Q: The target is a carboxymuconolactone decarboxylase-like domain-containing protein from Bacilli, and the binder is a 73-residue minibinder.

Target sequence: MSARFNLMKENAEVYATLGKLDTLGRESSIPKDLQELIKIYASSLNHCAFCIDMHTKEALENGETVQRVMGVNAWREAPFYTDKERVVLELVEEVTFIHQHGVSDAVYSELEKHYGEKEIGELYLLITTINAYNRLGVMSRLQPKVDK

Starting binder: GKSISELYDLFIKAVANGDDEALQEVLDALAEKLSKYTAKVAKRALKIVEDFESPDDLFDVYFAFLALKDHYK

In silico complex, binder last:
Amino acid sequence: MSARFNLMKENAEVYATLGKLDTLGRESSIPKDLQELIKIYASSLNHCAFCIDMHTKEALENGETVQRVMGVNAWREAPFYTDKERVVLELVEEVTFIHQHGVSDAVYSELEKHYGEKEIGELYLLITTINAYNRLGVMSRLQPKVDK
Amino acid sequence: GKSISELYDLFIKAVANGDDEALQEVLDALAEKLSKYTAKVAKRALKIVEDFESPDDLFDVYFAFLALKDHYK
């Protein structure tokens, strides 16, 4: 259980550049709790343990519940999410697995009922940015620290 | 005083140069800047940065500064 290499040490500019995108997403009009759900769900879909650990801790510190955090991987079966949140969680799935079918017209049409084009762009930024972090972390085997 | 972004840049520069004096100055400035805040995010982030020991800690520090920037600019 060791990292392949320290990407932060060897390629710090990659994370500096990603940090600018992350800042734009954090500064978006998207509610903070939805931002964290996006990040947790995408990280779960990509199996990024470091990102799951970090974003779960951040969400709980900001007042999110264990129920919503743990339930996000089964959001279709759970009554813990609003209609606006549900369409975004489905979008996270489709964007994360973009190679399969792109973003379906059904999901996009539902998204338009809840969000304007600027907000849709902000959702895309959040989803693509976390996916980039997930891939860098998984490839390099970035390890979360074990809590004591 | 310096912004969270400026403190991060100074932190990284101090680590890259092995400059323990500069590193301590950044830690002191960050601790003072955050001393007024009781939020769990600020306390956890400060502890992560203060506990820095090796390059393996840089990821935790990076994300700690991003979280602080989100809350405190």

Where do they meet?

A: The binder's helix 4 lies against a largely hydrophobic patch of the target, including M8, Y15, F50, M54, Y133 and L142. Around it are the target's charged R26, K32, E61 and K145. All structures and binding effects here are computed predictions, not measurements.

Q: The first trial edits the binder with L to P at position 58, Y to R at 62 and L to I at 66. L58 packs on target M8, Y62 nestles among target M8, Y15, G19 and Y133, and L66 only grazes the site. What's the predicted outcome?

A: A reduction in binding, with no reliable pose to inspect. Proline may disturb helix 4, and arginine may be a poor substitute for a packed ring.

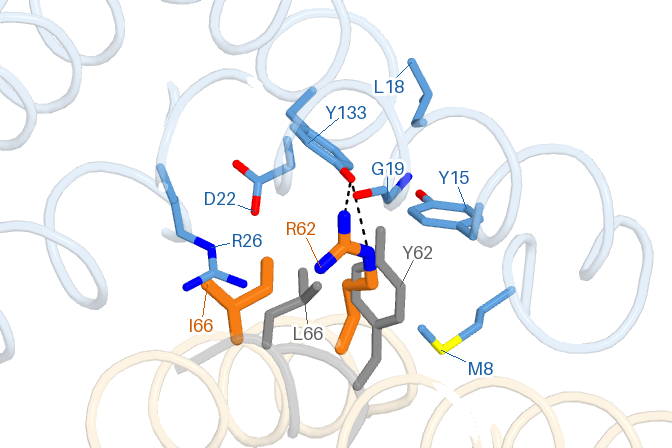
Edits Y to R at 62 and L to I at 66 near target Y15, G19 and Y133, with old side chains gray, new ones orange and target residues blue. In every panel, a dashed line is a polar contact in that particular model; the text goes by what most predictions agree on, which may be fewer bonds.

Q: Next come F to H at position 59 and K to S at 69. F59 contacts target L7, M8, Y15, F50 and L142, while K69 brushes target T23. Does predicted binding improve or worsen?

A: It improves greatly, making this the best design so far. H59 keeps target M8, Y15 and L142 and hydrogen-bonds to Y15, while S69 has no steady partner. In helix 1, binder I12 now meets target A16, and binder V15 meets target M8 and A12. A smaller, polar ring may let the binder settle closer, though neither edit is tested alone.

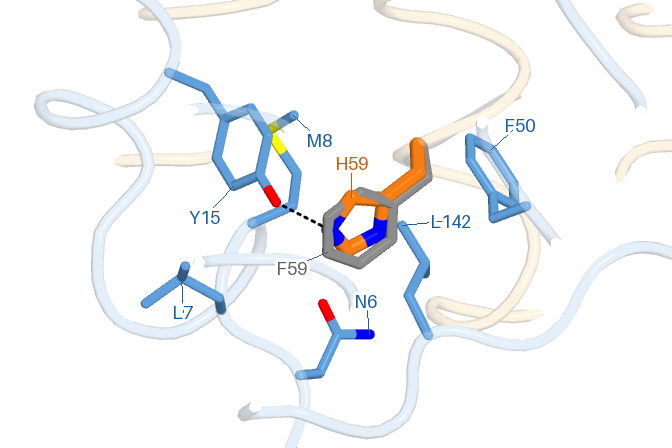
F to H at 59, with target M8, Y15 and L142.

Q: Take V to I at position 15, Y to R at 37 and H to P at 59. Binder V15 and H59 share target M8, and Y37 has no steady contact. Is the modelled binding tighter or looser than in the best design so far?

A: Much looser. P59 loses target Y15, and helix 1 loses its packing. Proline cannot donate a hydrogen bond and may distort helix 4.

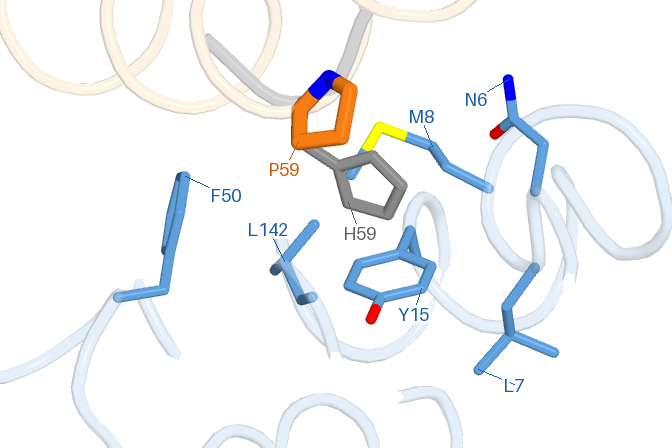
H to P at 59, with target M8, Y15 and F50.

Q: Binder P55 packs on target K9 and makes a backbone hydrogen bond to N6, while D56 skims target N6 and K145. Is predicted binding better after P to Q at position 55 and D to Y at 56?

A: No, far worse. Both new residues merely graze target K145, and the helix 1 contacts disappear. Proline's rigidity may help position the start of helix 4.

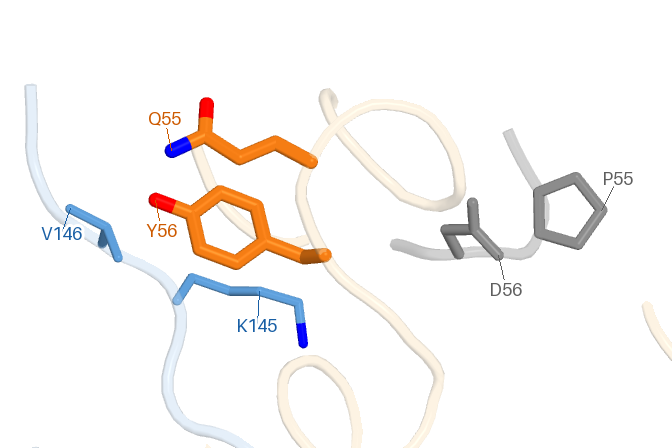
P to Q at 55 and D to Y at 56 near target K145 and V146, with the old binder laid onto the new pose.

Q: What's the computed outcome of V to A at position 41, R to K at 44 and P to R at 55? V41 brushes target E61, R44 forms salt bridges with target E58 and E61, and P55 holds target N6 and K9.

A: A large reduction. K44 bridges only to target E61, A41 has no steady contact, and R55 loses the backbone bond. Arginine's broad charged tip probably spans the glutamates better than lysine's.

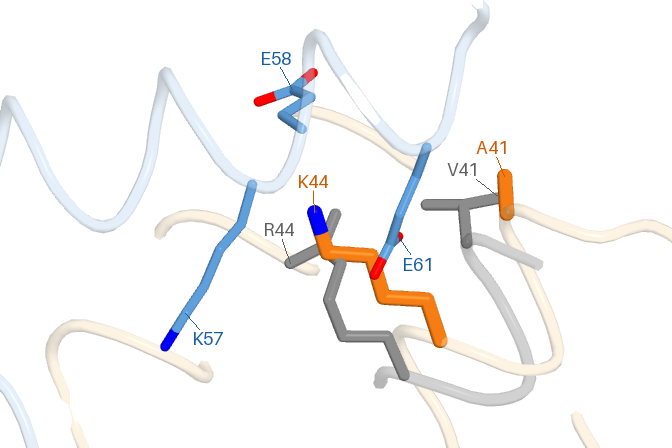
R to K at 44 and V to A at 41, with target E58 and E61.

Q: Does pairing R to K at position 44 with V to R at 41, both beside target E61, improve or worsen predicted binding?

A: It worsens it sharply. K44 again misses target E58, R41 only grazes target N62, and helix 1 loses contact. Extra positive charge nearby apparently cannot replace R44.

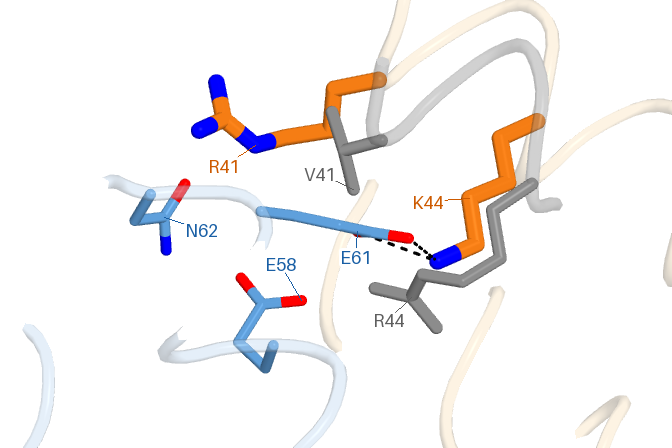
R to K at 44 and V to R at 41, with target E58, E61 and N62.

Q: Consider P to E at position 55, H to E at 59 and S to K at 69. P55 holds target N6 and K9, H59 bonds to target Y15, and S69 is free. Tighter or looser in the model?

A: Far looser, although E55 gains a salt bridge to target K9. E59 bonds to the target's M8 backbone instead of Y15, and helix 1 disengages. Placing a charge in that hydrophobic patch may be costly.

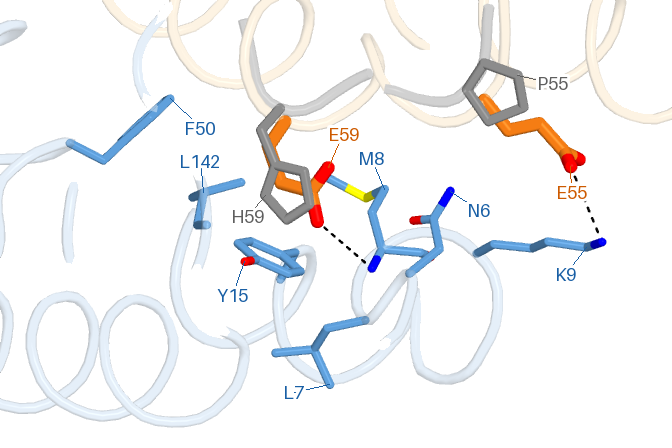
H to E at 59 and P to E at 55, with target M8, K9 and Y15.

Q: Binder Y62 hydrogen-bonds to target Y133 and the backbone of Y15 and G19. Binder F63 packs on target F50, M54 and Y133. Is binding expected to be better after Y to I at position 62 and F to W at 63?

A: No, much worse. W63 adds target H55, but I62 keeps only its packing on target M8 and Y15. Losing tyrosine's hydrogen bonds is a plausible cause.

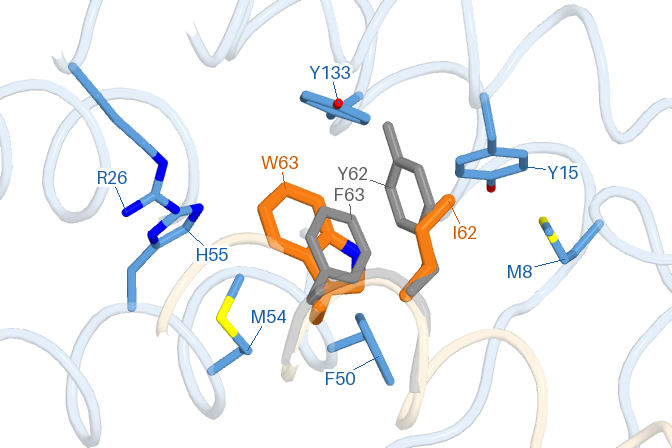
Y to I at 62 and F to W at 63, with target Y15, F50, H55 and Y133.

Q: What's predicted for Y to F at position 8, L to F at 58 and D to N at 70? Y8 skims target Y15, L58 packs on target M8 and K9, and D70 pairs with target R26 and K32.

A: Weaker binding. F8 has no steady contact and F58 keeps the same partners. N70 hydrogen-bonds to target K32 but forfeits the salt bridges, suggesting that negative charge matters there.

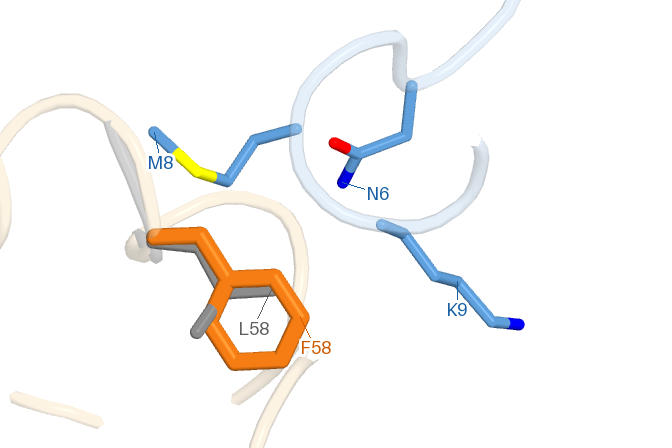
L to F at 58, with target M8 and K9.

Q: D57 forms a salt bridge with target K145, and F63 sits on target F50, M54 and Y133. Do D to E at position 57 and F to V at 63 help or hurt predicted binding?

A: They hurt. E57 keeps its bridge, but V63 no longer reaches target Y133, and binder H59 loses its hydrogen bond. Valine probably underfills the space.

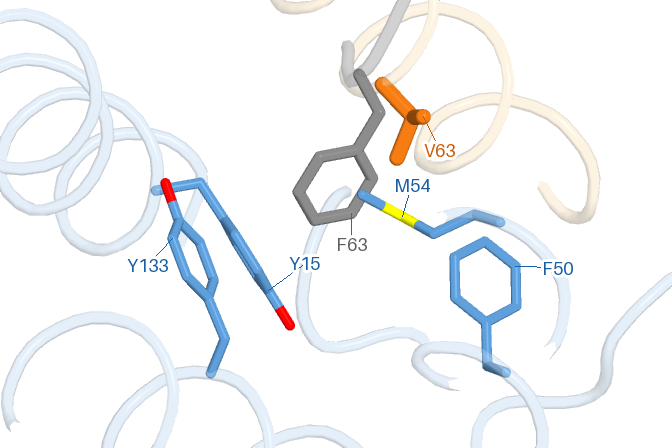
F to V at 63, with target F50, M54 and Y133.

Q: H59 and Y62 both pack on and hydrogen-bond to target Y15. With H to M at position 59 and Y to W at 62, is modelled binding tighter or looser?

A: Looser. Both still pack against the patch, but neither makes a hydrogen bond. Hydrophobic bulk alone seems insufficient.

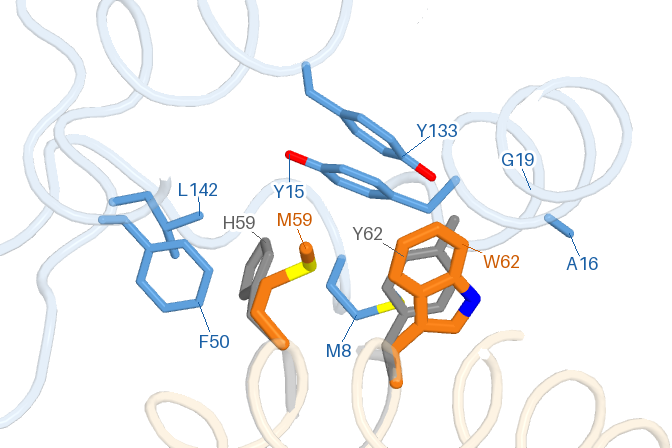
Y to W at 62 and H to M at 59, with target M8, Y15 and Y133.

Q: Is predicted binding better after D to E at position 56, L to V at 58 and D to T at 60? D56 skims target N6, L58 packs on target M8 and K9, and D60 pairs with target K145.

A: It is about the same, so the edits are not kept. V58 retains target M8, and T60 loses the salt bridge. New links from binder D51 to target K145 and binder E53 to target K148 may offset the losses.

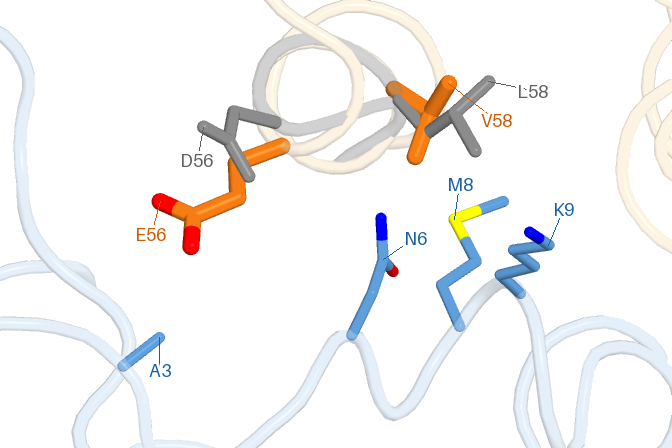
L to V at 58 and D to E at 56, with target A3, N6, M8 and K9.

Q: What's the computed effect of Y to L at position 8, R to I at 44 and P to K at 55? Y8 skims target Y15, R44 bridges target E58 and E61, and P55 holds target N6 and K9.

A: A reduction. I44 packs on target E61 but cannot pair with its charge, and K55 loses target K9. A new bridge from binder K40 to target E61 apparently falls short of compensating.

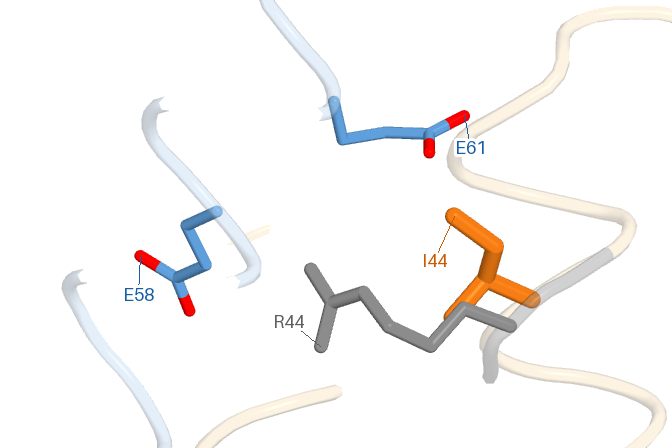
R to I at 44, with target E58 and E61.

Q: Binder I12 packs on target A16, and Y62 bonds to target Y15, G19 and Y133. Do I to V at position 12 and Y to W at 62 improve or worsen predicted binding?

A: They worsen it greatly. V12 hardly reaches target A16, while W62 loses the hydrogen bonds and its packing on target Y133. Tryptophan probably fits tyrosine's niche poorly.

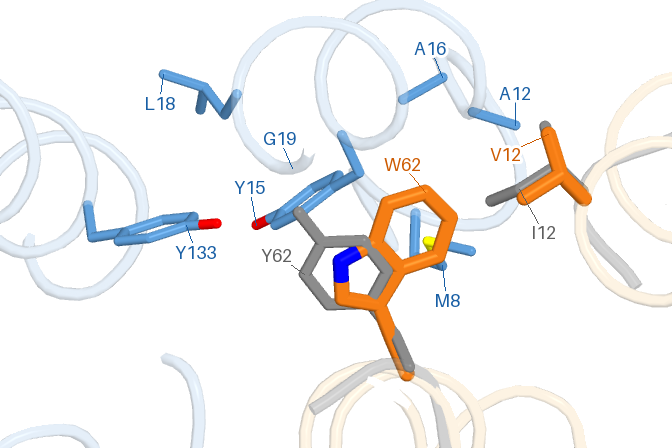
Y to W at 62 and I to V at 12, with target Y15, A16 and Y133.

Q: Binder A16 brushes target A12, and H59 contacts target M8, Y15 and L142. Is the model tighter or looser with A to D at position 16 and H to A at 59?

A: Much looser. A59 retains only target L142, D16 finds no partner, and helix 1 loses its packing. Alanine likely leaves a gap.

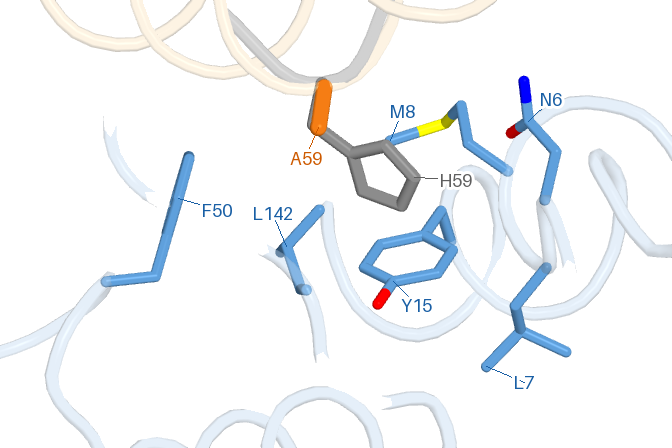
H to A at 59, with target M8, Y15 and L142.

Q: Is predicted binding better after A to S at position 42, D to Y at 56 and D to E at 70? A42 has no steady contact, D56 skims target N6 and K145, and D70 pairs with target R26 and K32.

A: Better, yes, and this becomes the best design so far. Y56 packs on target A3, F5 and N6, E70 keeps the salt bridges, and S42 stays free. Binder D51 and E53 engage target K145 as D60's bridge goes, and H59 loses its bond to target Y15. The added packing may help, perhaps only with P55 in place, since Y56 fared badly beside Q55.

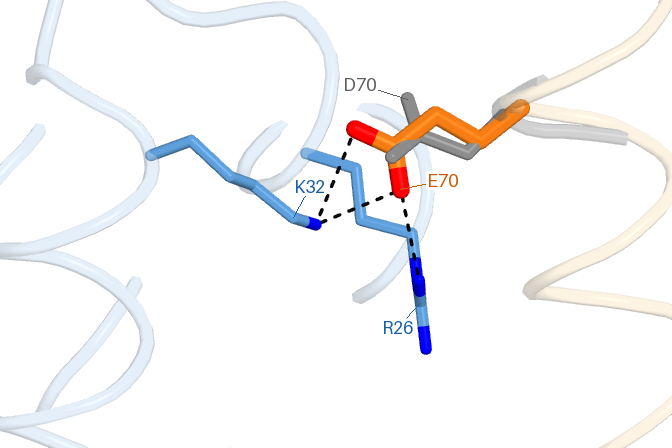
D to E at 70, with target R26 and K32.

Q: What's the predicted outcome of Y to F at position 62 and A to D at 67? Y62 bonds to target Y15, G19 and Y133, while A67 grazes target R26 and E58.

A: A large reduction, and the pose is uncertain. Phenylalanine lacks tyrosine's hydroxyl, and D67 might repel target E58. Either could be responsible.

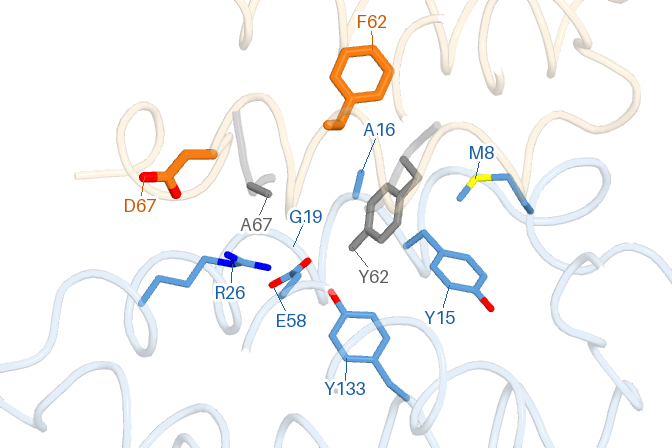
Y to F at 62 and A to D at 67 near target Y15, E58 and Y133, with the variant laid onto the earlier design's pose.

Q: K40 packs on target E61, Y56 on target A3, F5 and N6, and D57 pairs with target K145. Do K to E at position 40, Y to F at 56 and D to T at 57 help or hurt predicted binding?

A: They hurt badly, leaving no trustworthy pose. E40 may repel target E61, and T57 cannot form a salt bridge, but no contacts are available to confirm this.

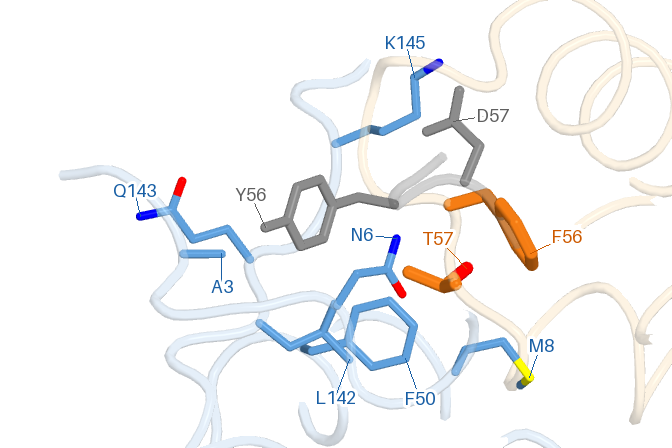
Y to F at 56 and D to T at 57 near target A3, N6 and K145, with the variant laid onto the earlier design's pose.

Q: Which design is best overall?

A: The one carrying S42, Y56, H59, S69 and E70. It has a confidently modelled interface and is predicted to bind far better than the start.

Final binder: GKSISELYDLFIKAVANGDDEALQEVLDALAEKLSKYTAKVSKRALKIVEDFESPYDLHDVYFAFLALSEHYK

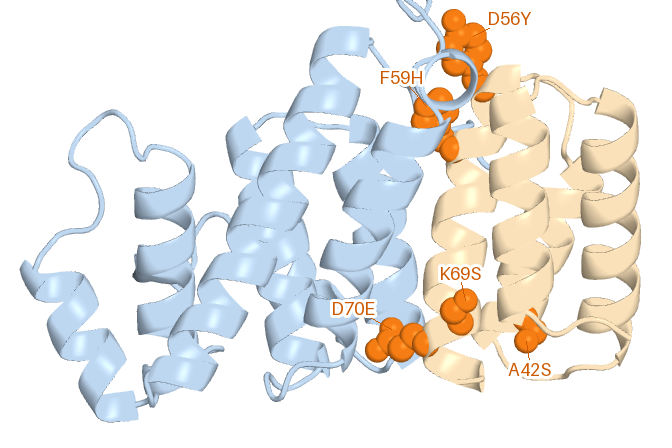
The whole final complex, with the target pale blue, the binder pale orange and side chains that differ from the start as orange spheres.

Q: What does this target want from a binder?

A: The predictions favor rings along helix 4: histidine at 59 against target M8 and Y15, tyrosine at 62 bonding to target Y133 and the Y15 and G19 backbone, and phenylalanine at 63 on target F50 and M54. Proline at 55 and tyrosine at 56 suit the target's N-terminal loop, while binder I12 and V15 add hydrophobic packing from helix 1.

Around that core they favor complementary charges: arginine at 44 for target E58 and E61, an acid at 57 for target K145, and an acid at 70 for target R26 and K32.

They disfavor proline at 58 or 59, removing those charges, and replacing P55, H59, Y62 or F63, even with similar residues. Because the edits come in groups, each single-position preference remains an inference.